Scientist: A proline sits on a strand of the target, right under a helix of the starting binder. The target is the UPF0340 protein SAMN04489866_10821 from Bacillota, possibly one domain of it.

Target sequence: MTDVWTPEGLASDLKAVLRDMVDRSAPRSGDIFVIGCSTSEVQGRRIGKAGSPQVADVLYPVLDDFANQYHLRLAFQCCEHLNRALVVSRETAVIEGLTEVSVVPHYRAGGSMATCAYHRMRDPLVVEDLAHRAGYGIDIGLTMIGMHMRPVAVPMRLAHRQVGNAQVACAFSRPKLIGGERARYTQAAADAYKADET

Starting minibinder: GDDEDEDKLLEVEFILPDEYFDDFLDLIAEELPENEEFADNFDSFAVEPQEPEDGDENTRDYLFIFLVYGAIKEELEELVEDFLEEKQ

Here is the predicted structure of the unmutated complex.
């Protein structure tokens, strides 16, 4: 039972991870949800080995359903051969002000997940980077998606942390805490501030 | 110490063996977002597996890259050092 996967098992693994993510911090409507996925790691192979369109075909609908449920904008990271560029919809690129680049991902350059996304996403295109705007992220197989996250990229502790054979790391974005001693970070704290009465 | 640029954003790297990965991920998830010392000075993290150089294809290390301000570099290094000492 070491290197064999089933479609139902993979879908179940991913759904459990996504539920744990929401339990830790629900995503905000309109956020970019960045996906890194090594389908070779899911199969128990190292990154850069053979990918799997079949794994991608199982995982994509789960991610798409989740994004629809929480009103998220999907971004699928390509492999290193395409500089980890992102497959997004044209709508996302326009709303976020991202600039299209010219490339079509395929199984030998882009990876199976990004290729699947490019074929299945409505009005797809590729952008070079997300300009650190992703608010929610899942890294299936540990593909360095942290570069796309809006600071602060808060790592999540999850009970379910594998999809097939792939280890998973997840993050959500929160605003940086700025300012000095007088700064307040909630409206209640700000409203309770007593001006210098002396 | 006093010559360090505490406001400078730095990449701080650690290589962890596979056997410590889950416990280390739990540690950083518990400490970085909620520890007062780190909260204002931690930016992001990234991780990827590495191939072992000794040719053992069944083992691997993980490269963690933390993007942090210099004010917590030493505290982050101590956190990781203490974690590794507990594992020995």
């Amino acid at each position: 039972m070491t290197d064999v996967w089933t479609p139902e098992g993979l879908a179940s693994d991913l759904k459990a991870v996504l539920r744990d993510m929401v339990d830790r911090s629900a995503p905000r409507s309109g956020d970019i949800f960045v996906i890194g996925c090594s389908t070779s790691e899911v199969q128990g192979r190292r990154i850069g080995k053979a990918g799997s369109p079949q794994v991608a075909d199982v995982l994509y609908p789960v991610l798409d359903d989740f994004a629809n449920q929480y009103h998220l904008r999907l971004a699928f990271q390509c492999c290193e051969h395409l500089n980890r560029a992102l497959v997004v919809s044209r709508e996302t690129a326009v709303i976020e002000g991202l600039t299209e680049v010219s490339v079509v991902p395929h199984y030998r350059a882009g990876g199976s997940m990004a290729t699947c996304a490019y074929h299945r996403m409505r009005d797809p295109l590729v952008v070079e980077d997300l300009a650190h705007r992703a608010g929610y992220g899942i890294d299936i197989g540990l593909t360095m998606i942290g570069m796309h996250m809006r600071p602060v990229a808060v790592p999540m502790r999850l009970a379910h942390r594998q999809v097939g054979n792939a280890q998973v790391a997840c993050a959500f974005s929160r605003p940086k805490l700025i300012g000095g001693e007088r700064a307040r970070y909630t409206q209640a704290a700000a409203d309770a501030y007593k001006a210098d009465e002396t | 110490g006093d010559d360090e640029d505490e406001d400078k954003l730095l990449e701080v790297e650690f290589i962890l063996p596979d056997e410590y990965f889950d416990d280390f991920l739990d540690l950083i998830a518990e400490e970085l977002p909620e520890n007062e010392e780190f909260a204002d000075n931690f930016d992001s993290f990234a991780v990827e597996p590495q191939e072992p150089e000794d040719g053992d294809e069944n083992t691997r290390d993980y490269l963690f890259i933390f993007l942090v301000y210099g004010a917590i570099k030493e505290e982050l290094e101590e956190l990781v050092e203490d974690f590794l000492e507990e594992k020995q």

Colleague: That is the target's Pro155. The structures and every effect we discuss come from comparing computed interfaces, not from measurement.

Scientist: Does the first round, D43W+R60W in the binder, compromise predicted recognition?

Colleague: Yes, severely; no reliable pose remains. The binder's strand residue Asp43 pairs backbones with target Ala153, and its loop residue Arg60 salt-bridges target Glu41. Tryptophan cannot keep that bridge and may crowd the strand.

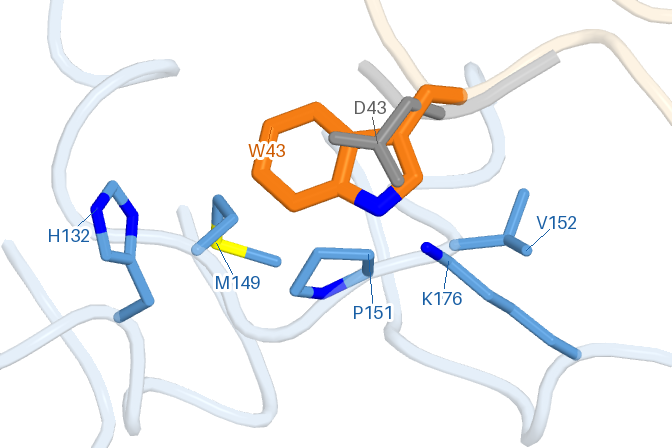
D43W overlaid on the earlier pose near target His132 and Pro151, with the old side chain gray, the new orange and target residues blue. Each close-up shows one of several predicted models, with close polar atoms joined by dashes; only those that persist from model to model count as bonds in the text.

Scientist: Is F21Q+F45G+P49R modelled as tighter or looser?

Colleague: Far looser, with no dependable placement. In the starting design, helical Phe21 and strand residue Pro49 touch target Leu142, while Phe45 covers Pro155. Stripping these nonpolar contacts together probably costs too much.

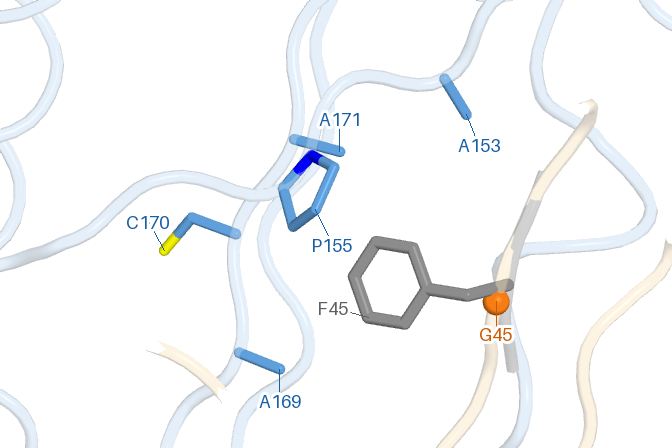
F45G overlaid on the earlier pose beside target Pro155 and Ala171.

Scientist: Does P33E+E51P favour binding or disfavour it?

Colleague: Neither, the prediction suggests, so we keep the starting design. Pro33 gives up target Val154, and Glu51 its salt bridge to target Arg46. The binder's Leu32 picks up Val154, perhaps compensating.

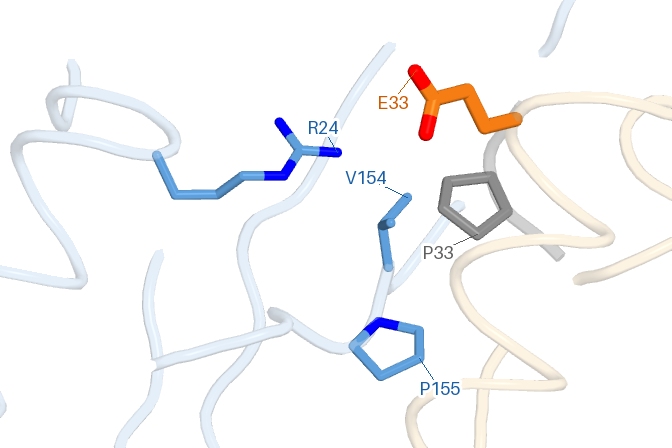
P33E near target Val154 and Pro155.

Scientist: Does F21L+E48K compromise recognition?

Colleague: No, predicted recognition improves, making this the running best. Leu21 keeps phenylalanine's contacts with target Leu142 and Gln167, and Leu32 gains Pro155. Lys48 still lies against target Met144 but trades a salt bridge with Arg84 for a like-charge approach. The contacts don't readily explain the gain.

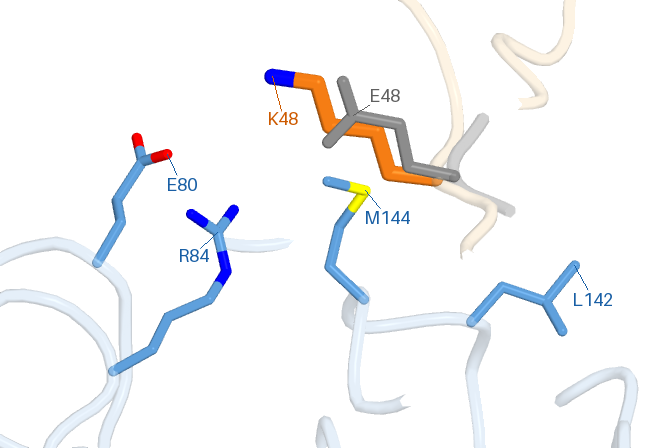
E48K beside target Arg84 and Met144.

Scientist: Relative to that running best, is L25N+K48T tighter or looser?

Colleague: Much looser in the model, which cannot settle on a pose. Helical Leu25 only grazes target Val168 and Ala169, but polar asparagine might disturb the binder's own packing. Threonine may be too short to cover Met144.

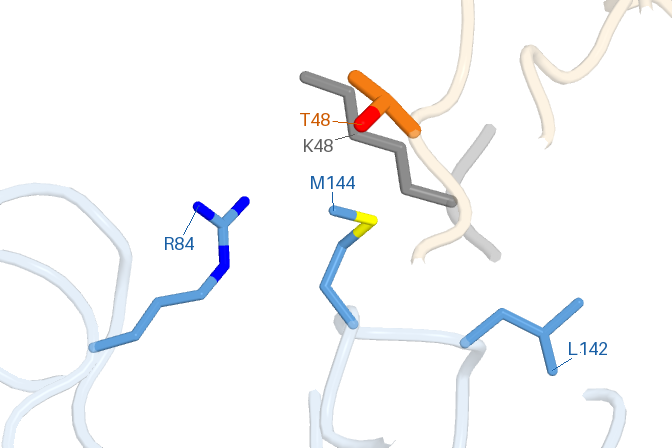
K48T overlaid on the earlier pose near target Arg84 and Met144.

Scientist: Does A39Y+D43Y+S44E favour binding?

Colleague: It strongly disfavours predicted binding, leaving no credible pose. The binder's Ala39 skims target Val152, and Ser44 skims Gly146. Larger side chains there and at position 43 may obstruct the strand pairing.

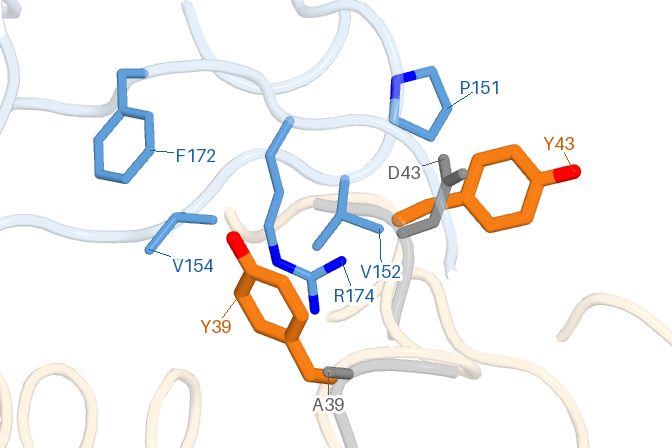
D43Y and A39Y overlaid on the earlier pose near target Pro151, Val152 and Arg174.

Scientist: Does D22F+D43H+I65V compromise recognition?

Colleague: No, computed recognition improves, and all three join the running best. On the helix, Phe22 loses aspartate's hydrogen bond to target Arg161 but spreads across Arg161, Gln167 and Val168. His43 preserves the backbone pairing and adds target His132. Strand residue Val65 meets target Met144 and Met147, where isoleucine only brushed Met144. Broader packing plausibly helps, though no substitution is tested alone.

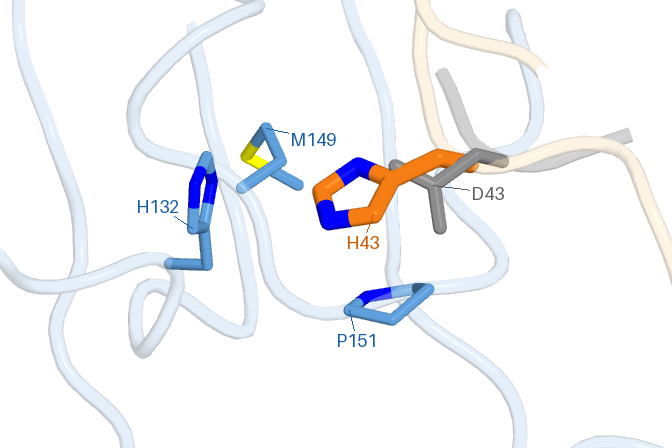
D43H beside target His132, Met149 and Pro151.

Scientist: Is V47Y+K48I tighter or looser?

Colleague: Far looser, as predicted. Tyr47 reaches target Asp139 but loses valine's backbone hydrogen bond to Met144, and Ile48 lets go of that methionine. The binder's Pro49 also leaves target Ile47 and Leu142, suggesting a displaced strand.

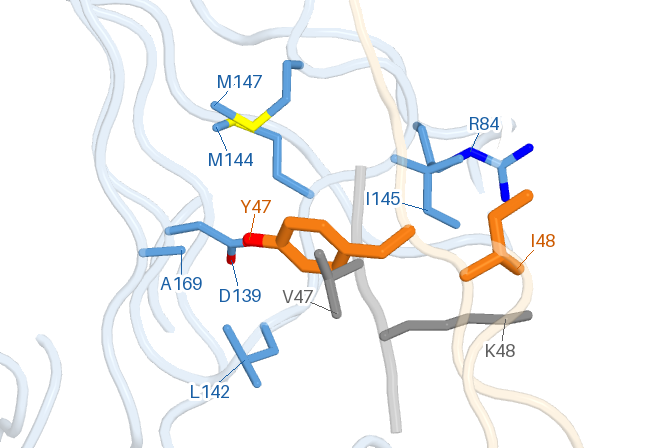
V47Y and K48I near target Asp139, Leu142 and Met144.

Scientist: Does D40N+S44T favour binding or disfavour it?

Colleague: It favours modelled binding and becomes the running best. Asn40 hydrogen-bonds to the backbone of target Leu177, replacing aspartate's bond to Lys176. Thr44 keeps serine's bond to the target's Gly146 backbone and adds packing, plausibly through its methyl. His43 gains hydrogen bonds to target His132 and the Met149 backbone.

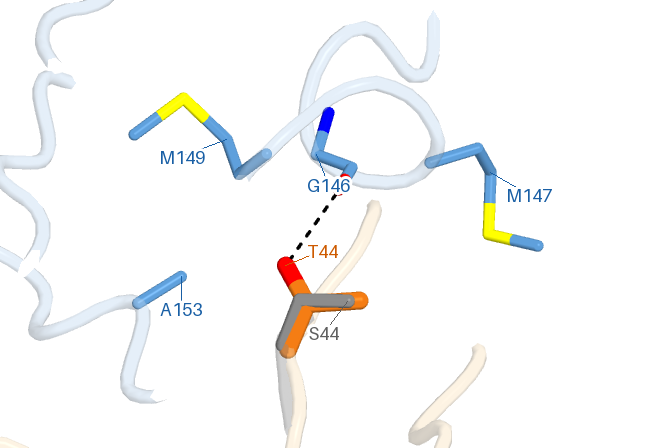
S44T beside target Gly146 and Met147.

Scientist: Does D26P+L32Y+E57N compromise recognition?

Colleague: Yes, heavily, in the prediction. Pro26 forfeits salt bridges to target Arg157 and Arg161 and may distort its helix. Tyr32 shifts from target Val152 toward Pro155, bonding to the Ala153 backbone, while loop residue Asn57 loses a hydrogen bond to target Arg46.

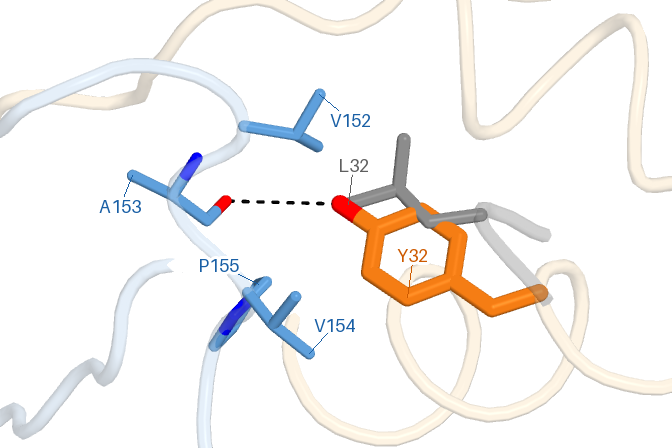
L32Y near target Val152, Ala153, Val154 and Pro155.

Scientist: Is E36V+E51P tighter or looser than the running best?

Colleague: Neither; expected affinity is about level, so neither is kept. Helical Val36 retains target Leu177 but drops glutamate's hydrogen bond to Tyr185. Position 51 has no lasting contact either way.

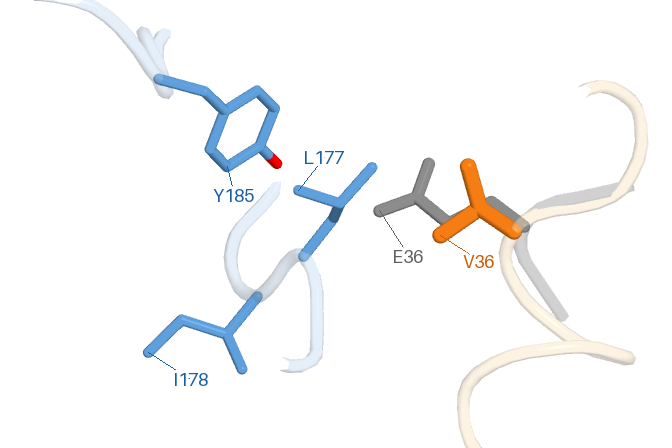
E36V beside target Leu177 and Tyr185.

Scientist: Does A29F+F42L favour binding?

Colleague: It disfavours predicted binding by a wide margin. Phe29 keeps alanine's contact with Pro155 and adds target Arg157, but the binder's Leu21 loses Leu142 and Gln167. The ring may lever the helix away. Loop position 42 hardly meets the target with either residue, though it could support the fold.

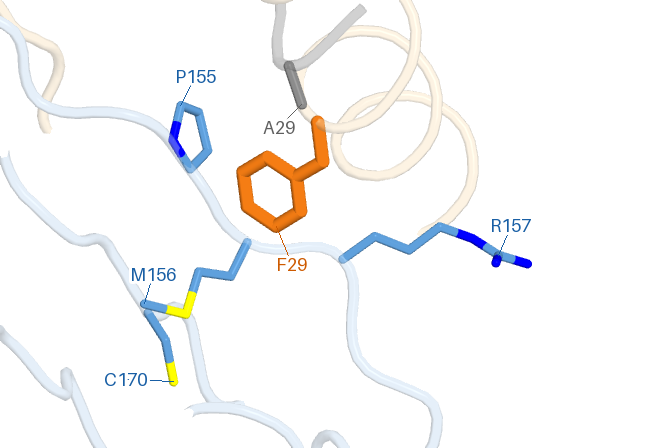
A29F beside target Pro155 and Arg157.

Scientist: Does T44Y+V65Y compromise recognition?

Colleague: Yes, computed recognition declines. Tyr44 touches target Gly146 and Met147 but loses threonine's hydrogen bond, and neighbouring His43 loses its bonds to His132 and Met149. Tyr65 keeps valine's contact with Met144. Extra bulk seems to disrupt the polar network.

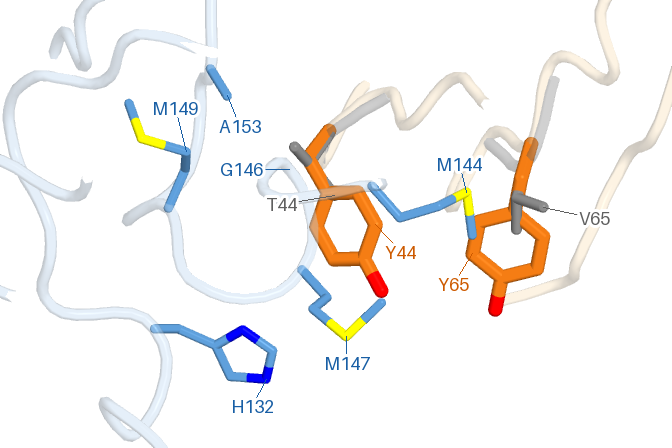
T44Y and V65Y near target Met144, Gly146 and Met147.

Scientist: Is E51P+G70N tighter or looser?

Colleague: Neither; modelled affinity roughly matches the running best, which stays. Both binder loop positions lack persistent target contacts before and after.

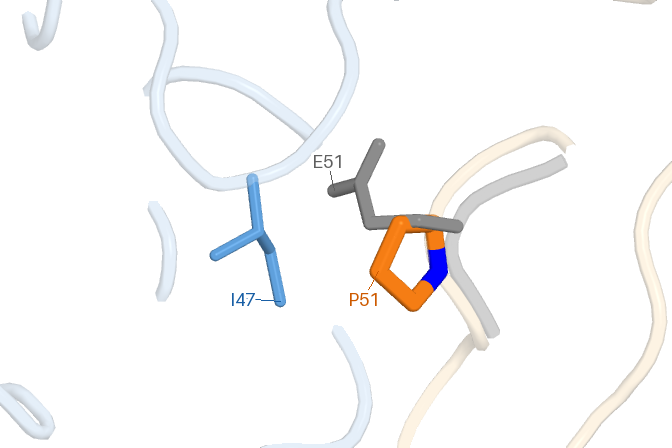
E51P near target Ile47.

Scientist: Does K8R+E30D favour binding or disfavour it?

Colleague: Neither, going by the prediction, so nothing carries forward. Loop position 8 stays off the interface, and helical Asp30, though shorter than glutamate, still salt-bridges target Arg157.

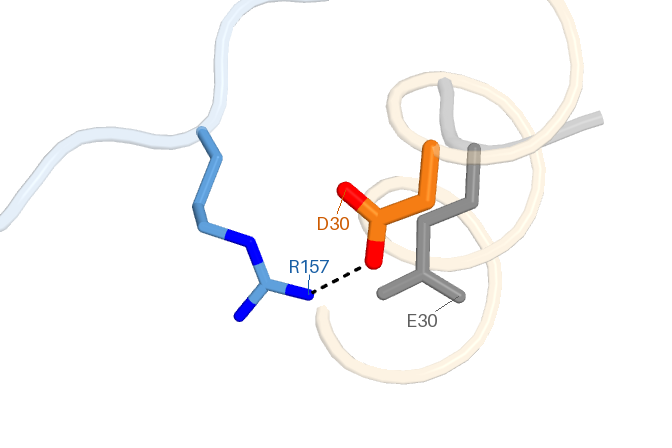
E30D beside target Arg157.

Scientist: Does D18S+E36V compromise recognition?

Colleague: No, predicted recognition is essentially unaffected, and the running best stands. Helical Ser18 gives up only a faint touch on target Gln167. Val36 again keeps Leu177 without the Tyr185 bond, which looks dispensable.

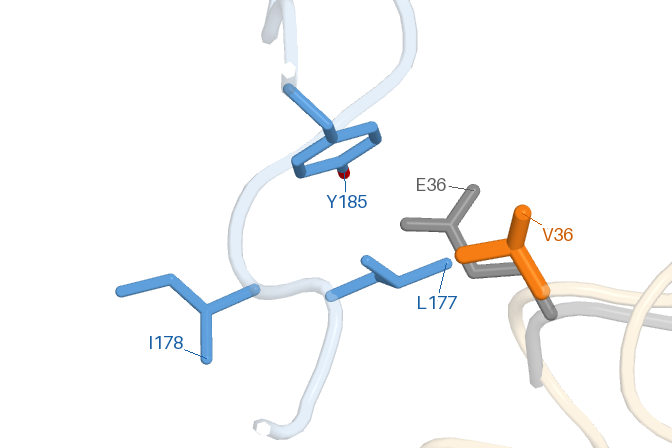
E36V near target Leu177, Ile178 and Tyr185.

Scientist: Is K8R+D56N+R60K tighter or looser?

Colleague: Neither; computed affinity is about the same, so these are left out. Loop positions 8 and 56 make no stable target contact, and Lys60 preserves arginine's salt bridge to target Glu41.

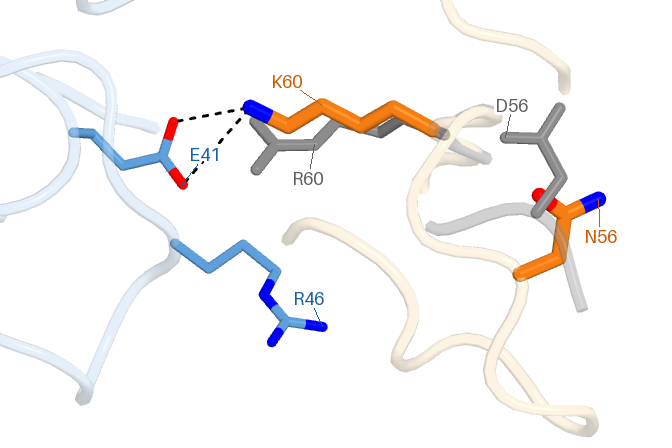
R60K and D56N near target Glu41 and Arg46.

Scientist: Which design comes out best overall?

Colleague: The one combining F21L+E48K, D22F+D43H+I65V and D40N+S44T. It is predicted to bind far better than the start, with a confidently modelled interface.

Its sequence: GDDEDEDKLLEVEFILPDEYLFDFLDLIAEELPENEEFANNFHTFAVKPQEPEDGDENTRDYLFVFLVYGAIKEELEELVEDFLEEKQ

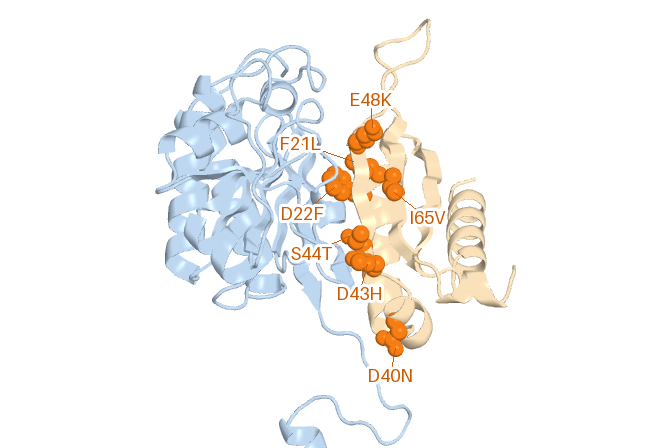
The final complex, with the target pale blue, the binder pale orange and side chains that differ from the start as orange spheres.

Scientist: So what does this target want from a binder?

Colleague: The predictions favour a strand whose backbone bonds to target Ala153 and Met144, with histidine at binder position 43, a small hydroxyl side chain at 44, phenylalanine at 45, valine at 47, a long side chain at 48 and proline at 49. Nearby, Val65 covers Met144 and Asn40 bonds to the target's Leu177 backbone.

On the helix, they favour nonpolar residues at 21, 22 and 32 against target Leu142, Val168 and Val154, a small residue at 29 over Pro155, and acids at 26 and 30 facing Arg157. A positive residue at 60 suits target Glu41.

Since substitutions come in groups, individual preferences are inferences. With that caution, the predictions argue against bulky aromatics at 29, 43, 44 and 47, short branched residues at 48, proline at 26, and stripping the nonpolar cover from Leu142 and Pro155.